Designing an antibody Fv against the Mu-type HTH domain of phage Mu DDE-recombinase A

Target sequence: MELWVSPKECANLPGLPKTSAGVIYVAKKQGWQNRTRAGVKGGKAIEYNANSLPVEAKAALLLRQGEIE

Starting Fv: VH: EVQLLESGGGLVQPGGSLRLSCAASGFTFSKYDMSWVRQAPGKGLEWVSSIDDKGDLIYYADSVKGRFTISRDNSKNTLYLQMNSLRAEDTAVYYCARIDLDFPGFPSPEPVWGQGTTVTVSS VL: QAVLTQPASLSASPGASASLTCTLRSGFDVDDEDIYWYQQKPGSPPQYLLRYLSDDEKQQGSGVPSRFSGSKDASANAGILLISGLQSEDEADYYCMILEILIGVFGGGTKLTVL

Here is the predicted structure of the unmutated complex.
Amino acid sequence: MELWVSPKECANLPGLPKTSAGVIYVAKKQGWQNRTRAGVKGGKAIEYNANSLPVEAKAALLLRQGEIE
Amino acid sequence: EVQLLESGGGLVQPGGSLRLSCAASGFTFSKYDMSWVRQAPGKGLEWVSSIDDKGDLIYYADSVKGRFTISRDNSKNTLYLQMNSLRAEDTAVYYCARIDLDFPGFPSPEPVWGQGTTVTVSS
Amino acid sequence: QAVLTQPASLSASPGASASLTCTLRSGFDVDDEDIYWYQQKPGSPPQYLLRYLSDDEKQQGSGVPSRFSGSKDASANAGILLISGLQSEDEADYYCMILEILIGVFGGGTKLTVL
Repeated sequence: MELWVSPKECANLPGLPKTSAGVIYVAKKQGWQNRTRAGVKGGKAIEYNANSLPVEAKAALLLRQGEIE
Repeated sequence: EVQLLESGGGLVQPGGSLRLSCAASGFTFSKYDMSWVRQAPGKGLEWVSSIDDKGDLIYYADSVKGRFTISRDNSKNTLYLQMNSLRAEDTAVYYCARIDLDFPGFPSPEPVWGQGTTVTVSS
Repeated sequence: QAVLTQPASLSASPGASASLTCTLRSGFDVDDEDIYWYQQKPGSPPQYLLRYLSDDEKQQGSGVPSRFSGSKDASANAGILLISGLQSEDEADYYCMILEILIGVFGGGTKLTVL
């Protein structure tokens, strides 16, 4: 089960930018695995495979997901 | 002291070319993304082009795409803008700017602007 | 439609406050944008004033007086530059900017006149 996250969900994770636009920039620069998801109002929604995130950001994201579940 | 100093501006005829340079000092140039911003006489600020720290990501305003080429030489702490096929509407003061994203753990220093160099495109 | 819209001019009296707005086009969410503000006086390059994302994530430019502050009006989808205790030297052009990836997007600027 792969975790896919939006730019906004990545924003302000450790070592990542605090805005969606900043996350998209870092994702392009670091070559994160991505996909485009249909059904978002007004356009394409990009999502990233959590395994592509830097280690600190991935760890924080997984901890946050565990707290929700 | 952080400084950016543009040069290479001048008077040129339509269709001509100019190469702008921006000499950087007071910071580790190779660590930062850089931009060119211009301002036509009596008009507002217009973003022209940006280049990332390694020169791998490059963006252009639609108004200059295909005519202008941004580049950098990190060994010389210098940013360049090659301007070809110049038009009257390219007449402006051209600023070199350090504008970078802010990250946790890599806080971006505040934006810095040069003094500008004037480009006049006129018959 | 422009991405960032600023009123062309604004007048205010010395000692009063001025509220300069920077409205984002539909499709942008001001709460997800880091809003940069610059002051420009005639014959000079722009000078960085401040950046505002939230009360917990903001930056005052070096040497910029605390009477300059940023905020947002989410209902209007706008960034706000507040200048309190207006002084004659505050008469200038003011630009807002956002960064979309490496793309700087500027507003058209507001000319502030201090009567």

The site on this helix-turn-helix domain comprises the G15 to T19 loop and helical residues K8, S20, A21, G22, I24, Y25, V26, K28 and K29. Antibody residues are marked VH or VL and numbered sequentially along each chain; unmarked residues belong to the target. All structures and effects on binding described here come from computation, not experiment.

Round 1. What do VH F103Y and VL E57D do to the starting design?

Result: The pair probably ranks worse, so the start remains the working design. The CDR-H3 tyrosine keeps phenylalanine's contact with V26 but loses P17, while the shorter VL aspartate preserves the salt bridge to K18. VL L53 leaves T19, and VL R51 comes near K18, where like charges may repel.

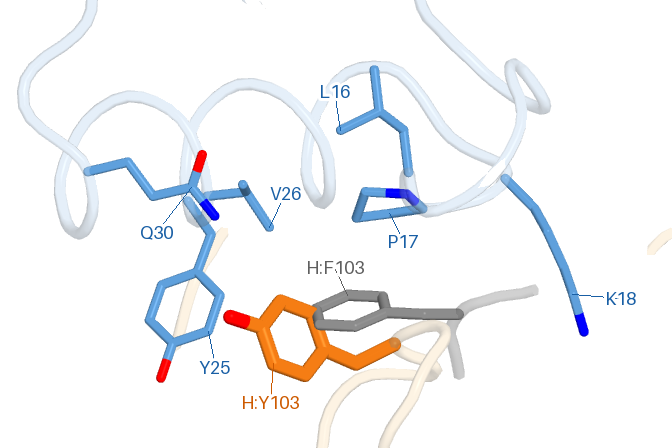
VH F103Y is shown near target P17 and V26, with the old side chain gray, the new one orange and target residues blue. Here and below, any dashes link polar atoms that lie close in one sampled model; the text goes by what most predictions agree on, which may be fewer bonds.

Round 2. How do VH P104T and F106Y fare with VL D34E and E57D?

Result: Predicted binding is about the same, and none is kept. Unlike proline, threonine can donate hydrogen bonds, and it bonds to the G15 backbone, retaining L16 but giving up P17. VH Y106 stays off the target, VL E34 only grazes T19, and VL D57 still pairs with K18.

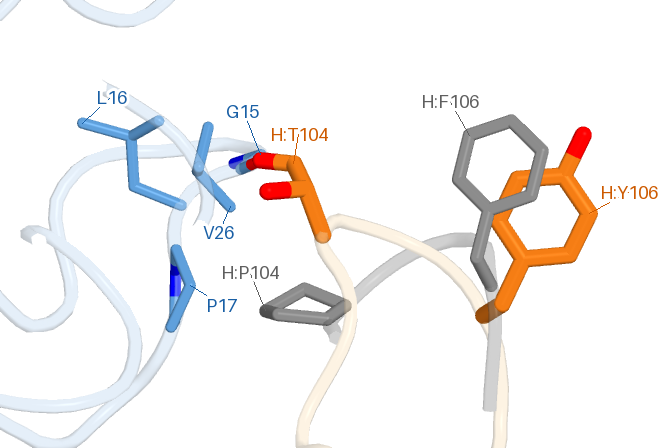
VH P104T and F106Y appear with target G15, L16 and P17, the old binder overlaid on the new pose.

Round 3. What follows from VH L57M and G105P?

Result: They are predicted to stabilize the complex and join the working design. In CDR-H2, the longer, flexible methionine keeps leucine's contacts with Y25 and K29 and also reaches K28. Proline, like the glycine before it, makes no lasting target contact but may stiffen CDR-H3. Either replacement could be responsible.

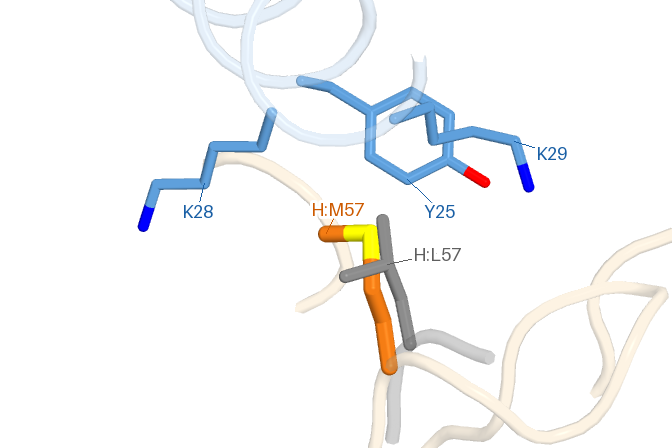
VH L57M is shown beside target Y25, K28 and K29.

Round 4. What happens when VH F103Y accompanies VL I101V?

Result: The modelled interaction gets stronger, and both carry forward. The smaller CDR-L3 valine still rests against I24 and Y25. The tyrosine keeps Y25 and V26 but loses P17, and VH D33 now packs against Y25. Since VH F103Y also featured in round 1, the difference may lie in the valine or the altered surroundings.

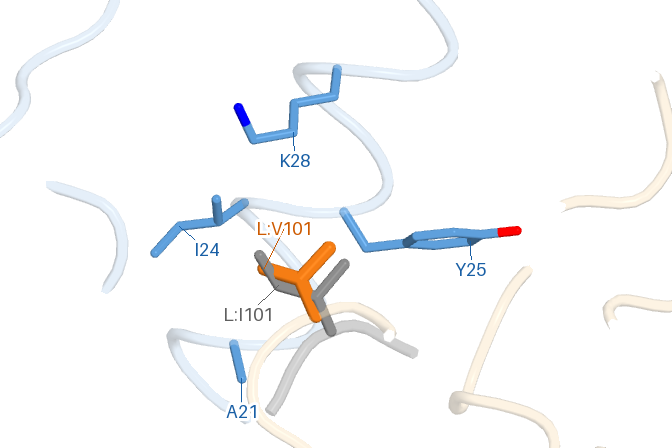
VL I101V is shown beside target I24 and Y25.

Round 5. How does the design respond to VL F28I and V101I?

Result: It ranks far worse, and both are dropped. The restored isoleucine touches I24 and Y25 as valine does, but VL D32 loses its hydrogen bonds and packing with S20. Although VL F28 has no steady target contact, its ring may support the CDR-L1 shape that positions this aspartate.

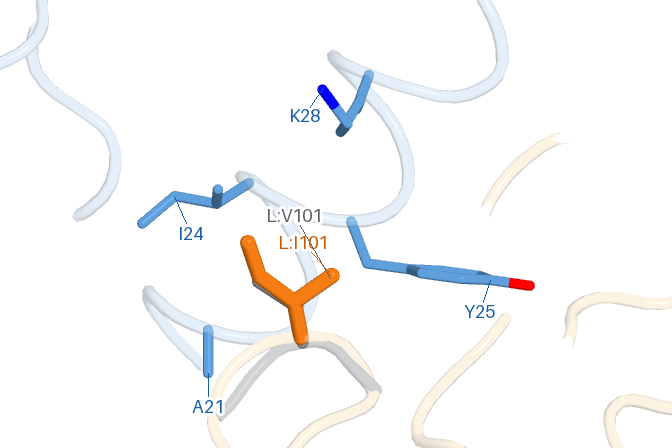
VL V101I is shown beside target I24 and Y25.

Round 6. What is the effect of VH D33F and VL E57Y?

Result: The ranking hardly moves, and the working design stands. Both rings keep their packing but sacrifice a polar link, the Y25 hydrogen bond and the K18 salt bridge respectively. VL D32 also loses part of its hold on S20. Neighbors may compensate: VH D52 bonds to Y25, and VH D56 replaces VH D53 in pairing with K29.

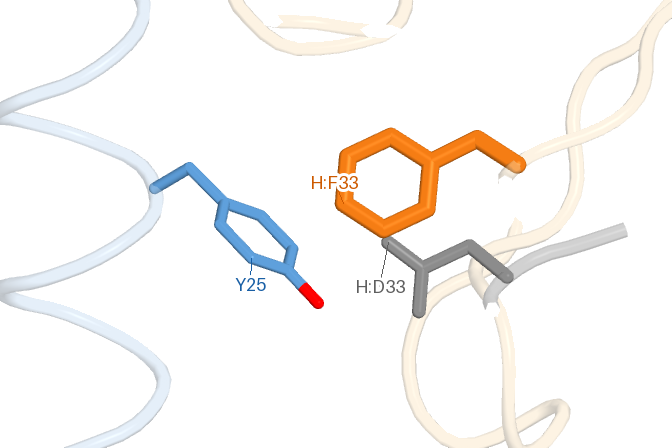
VH D33F appears with target Y25.

Round 7. What comes of VH F106M and VL D32T?

Result: They are predicted to destabilize the complex greatly and are discarded. The variant cannot be placed reliably on the target, so its contacts are unknown. VH F106 has no lasting contact to lose, which casts suspicion on removing the aspartate that bonds to S20, though neither replacement is tested alone.

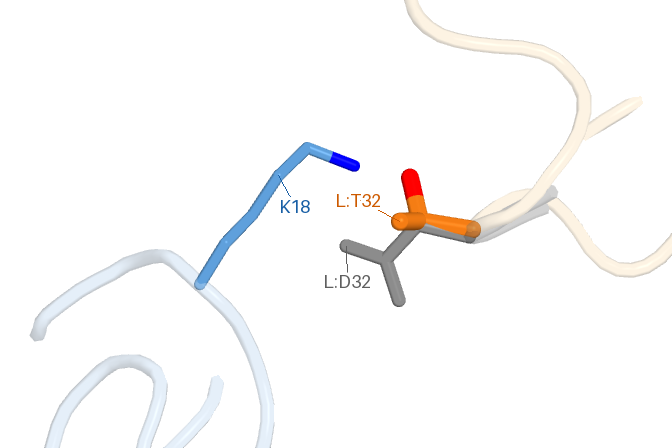
VL D32T appears with target K18, the old binder overlaid on the new pose.

Round 8. Where do VL E33K, E57D, L99D and L102I leave the design?

Result: The modelled interaction is essentially unchanged, so none is adopted. VL D57 retains the K18 salt bridge, and VL I102 takes over leucine's contact with Y25. VL K33 stays clear of the target and VL D99 merely brushes A21. New contacts elsewhere with K8, A21 and G22 may be offset by VH M57 leaving K29.

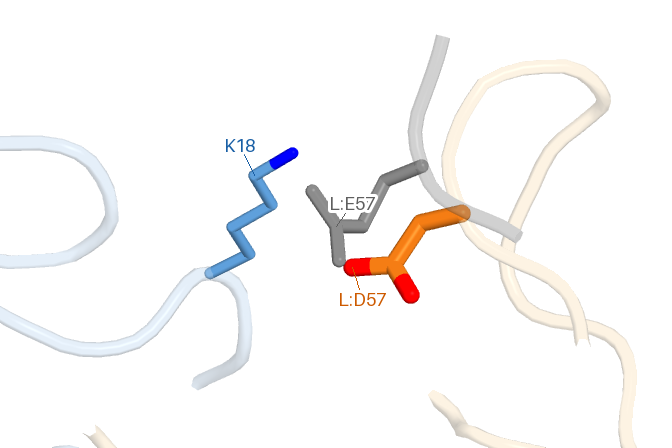
VL E57D appears with target K18.

Round 9. What about VH D52E and P104R with VL E100Y and V101F?

Result: The set is predicted to diminish binding sharply and is rejected. No dependable pose emerges to explain why. All four side chains grow, so crowding is plausible where the previous residues pair with K29, touch G15, skim A21, and lie against I24 and Y25, respectively.

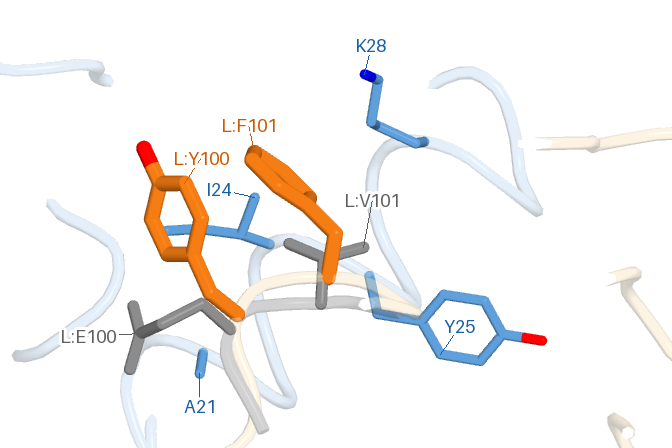
VL V101F and E100Y are shown with target A21, I24, Y25 and K28.

Round 10. What do VH F106Y and VL D34E do as a pair?

Result: The design ranks about the same, and neither is retained. The tyrosine now meets K18 and hydrogen bonds to it, while the longer acid still just skims T19. An added bond need not help, perhaps because an exposed lysine is already well served by water.

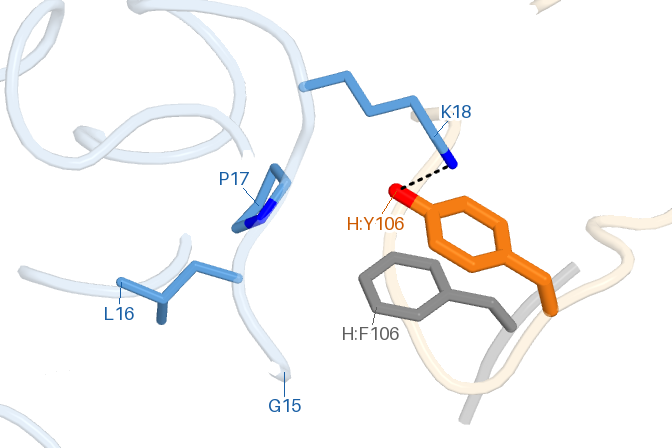
VH F106Y appears with target G15 through K18.

Round 11. How do VH L101Y, Y103V and F106W perform with VL L53N?

Result: Predicted binding stays roughly level, leaving the working design unchanged. VH Y101 adds A21 and G22, VH V103 adds P17, and VH W106 reaches G15 and L16. Losses may cancel these gains: the polar asparagine largely surrenders leucine's packing with K18 and T19, VL E57 loses its salt bridge, and VL V101 leaves I24.

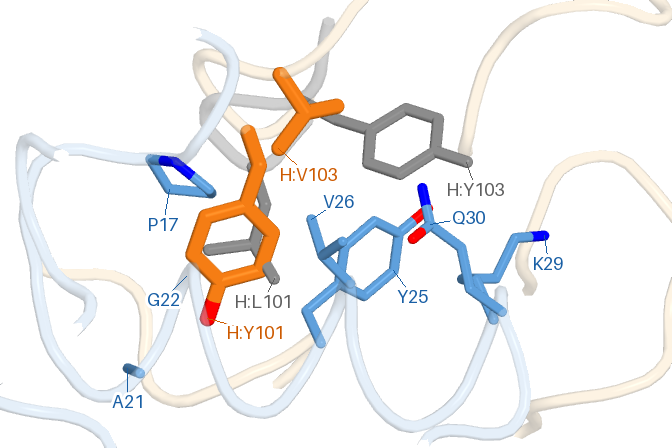
VH Y103V and L101Y are shown with target P17, A21, G22, Y25 and V26.

Round 12. What happens with VH L101F plus VL D34Y, E57D and L102I?

Result: Together they are predicted to boost binding, and all are kept. The CDR-H3 phenylalanine extends beyond Y25 to A21 and G22, small residues that leave room for a ring. The CDR-L1 tyrosine lies against T19, which aspartate scarcely reaches. VL D57 and VL I102 preserve the K18 and Y25 contacts, so the rings are plausible, though unproven, contributors.

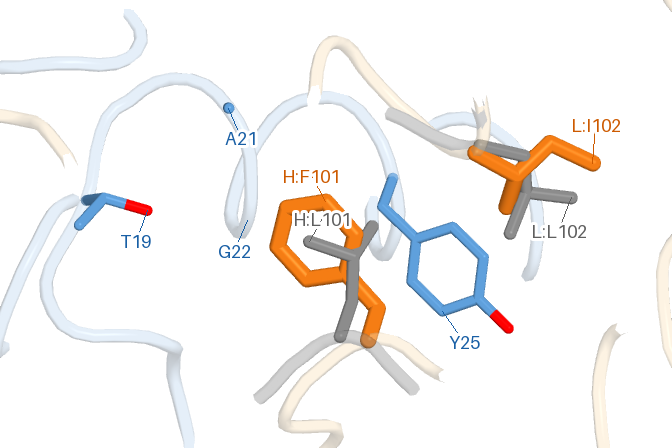
VH L101F and VL L102I are shown with target A21, G22 and Y25.

Round 13. What follows from VH Y59D with VL D32L and L53Y?

Result: The modelled interaction gets much weaker, and the set is dropped. Leucine's side chain cannot hydrogen bond, and the S20 contacts vanish, a likely cause given rounds 5 and 7. VL Y53 gains a bond to the K18 backbone but loses T19, while VH D59 gives up a marginal contact with K28.

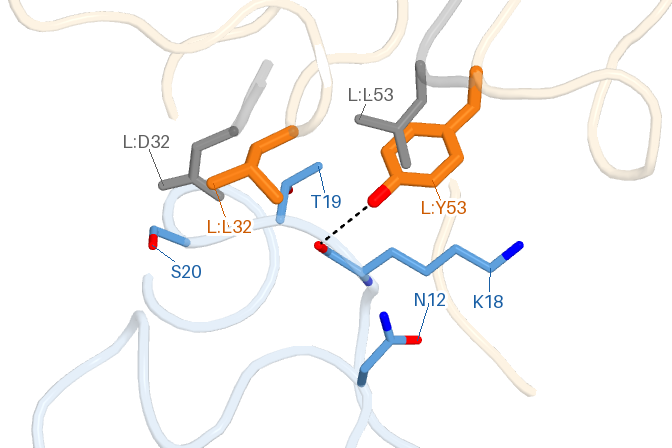
VL L53Y and D32L appear with target K18, T19 and S20.

Round 14. How do VH P109T and VL E33K and L99D fare?

Result: The design ranks slightly better, and all three carry forward. Before and after, the VH position stays off the target and the VL positions only graze T19 and A21. VH Y103 gains G22 and VL V101 gains A21, but VH F101 loses A21, G22 and Y25. These shifts do not clearly explain the small gain.

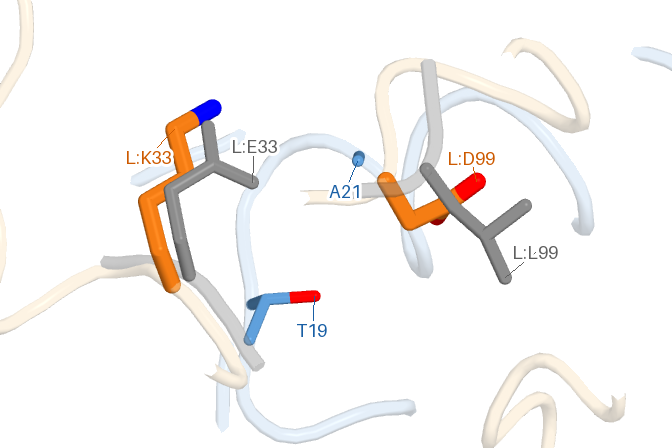
VL E33K and L99D appear with target T19 and A21.

The round 14 design is the best overall, ranking far better than the start with a confidently predicted interface. It carries VH L57M, L101F, F103Y, G105P and P109T, and VL E33K, D34Y, E57D, L99D, I101V and L102I.

Final Fv: VH: EVQLLESGGGLVQPGGSLRLSCAASGFTFSKYDMSWVRQAPGKGLEWVSSIDDKGDMIYYADSVKGRFTISRDNSKNTLYLQMNSLRAEDTAVYYCARIDFDYPPFPSTEPVWGQGTTVTVSS VL: QAVLTQPASLSASPGASASLTCTLRSGFDVDDKYIYWYQQKPGSPPQYLLRYLSDDDKQQGSGVPSRFSGSKDASANAGILLISGLQSEDEADYYCMIDEVIIGVFGGGTKLTVL

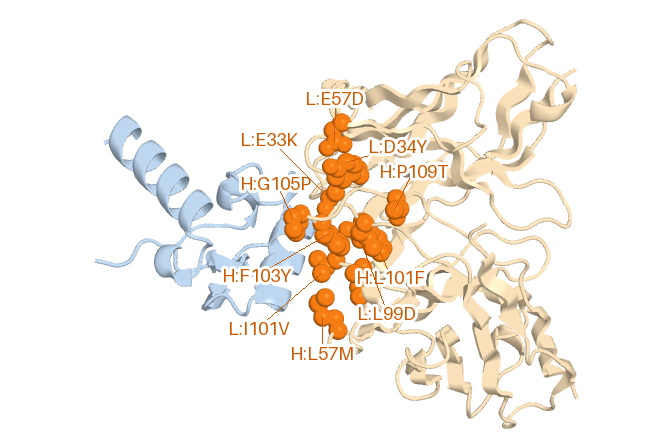
The final complex shows the target in pale blue, the binder in pale orange and side chains differing from the start as orange spheres.

The predictions favor hydrophobic packing around Y25, bordered by acids. Methionine at VH 57, an aromatic at VH 103 and branched aliphatic residues at VL 101 and 102 cover that helical face, while VH D33 hydrogen bonds to Y25. Along the target loop, VH P104 meets P17, VL L53 meets K18 and VL Y34 meets T19. Acids face the lysines: VH D52 and VH D53 at K29, VL D29 at K8, and VL D57 at K18, although this last salt bridge appears dispensable in some combinations.

Above all, the predictions favor keeping aspartate at VL 32, bonded to S20. They argue against replacing it, disturbing nearby VL F28, or enlarging VH 52, VH 104, VL 100 and VL 101 together, though each warning rests on replacements made in combination.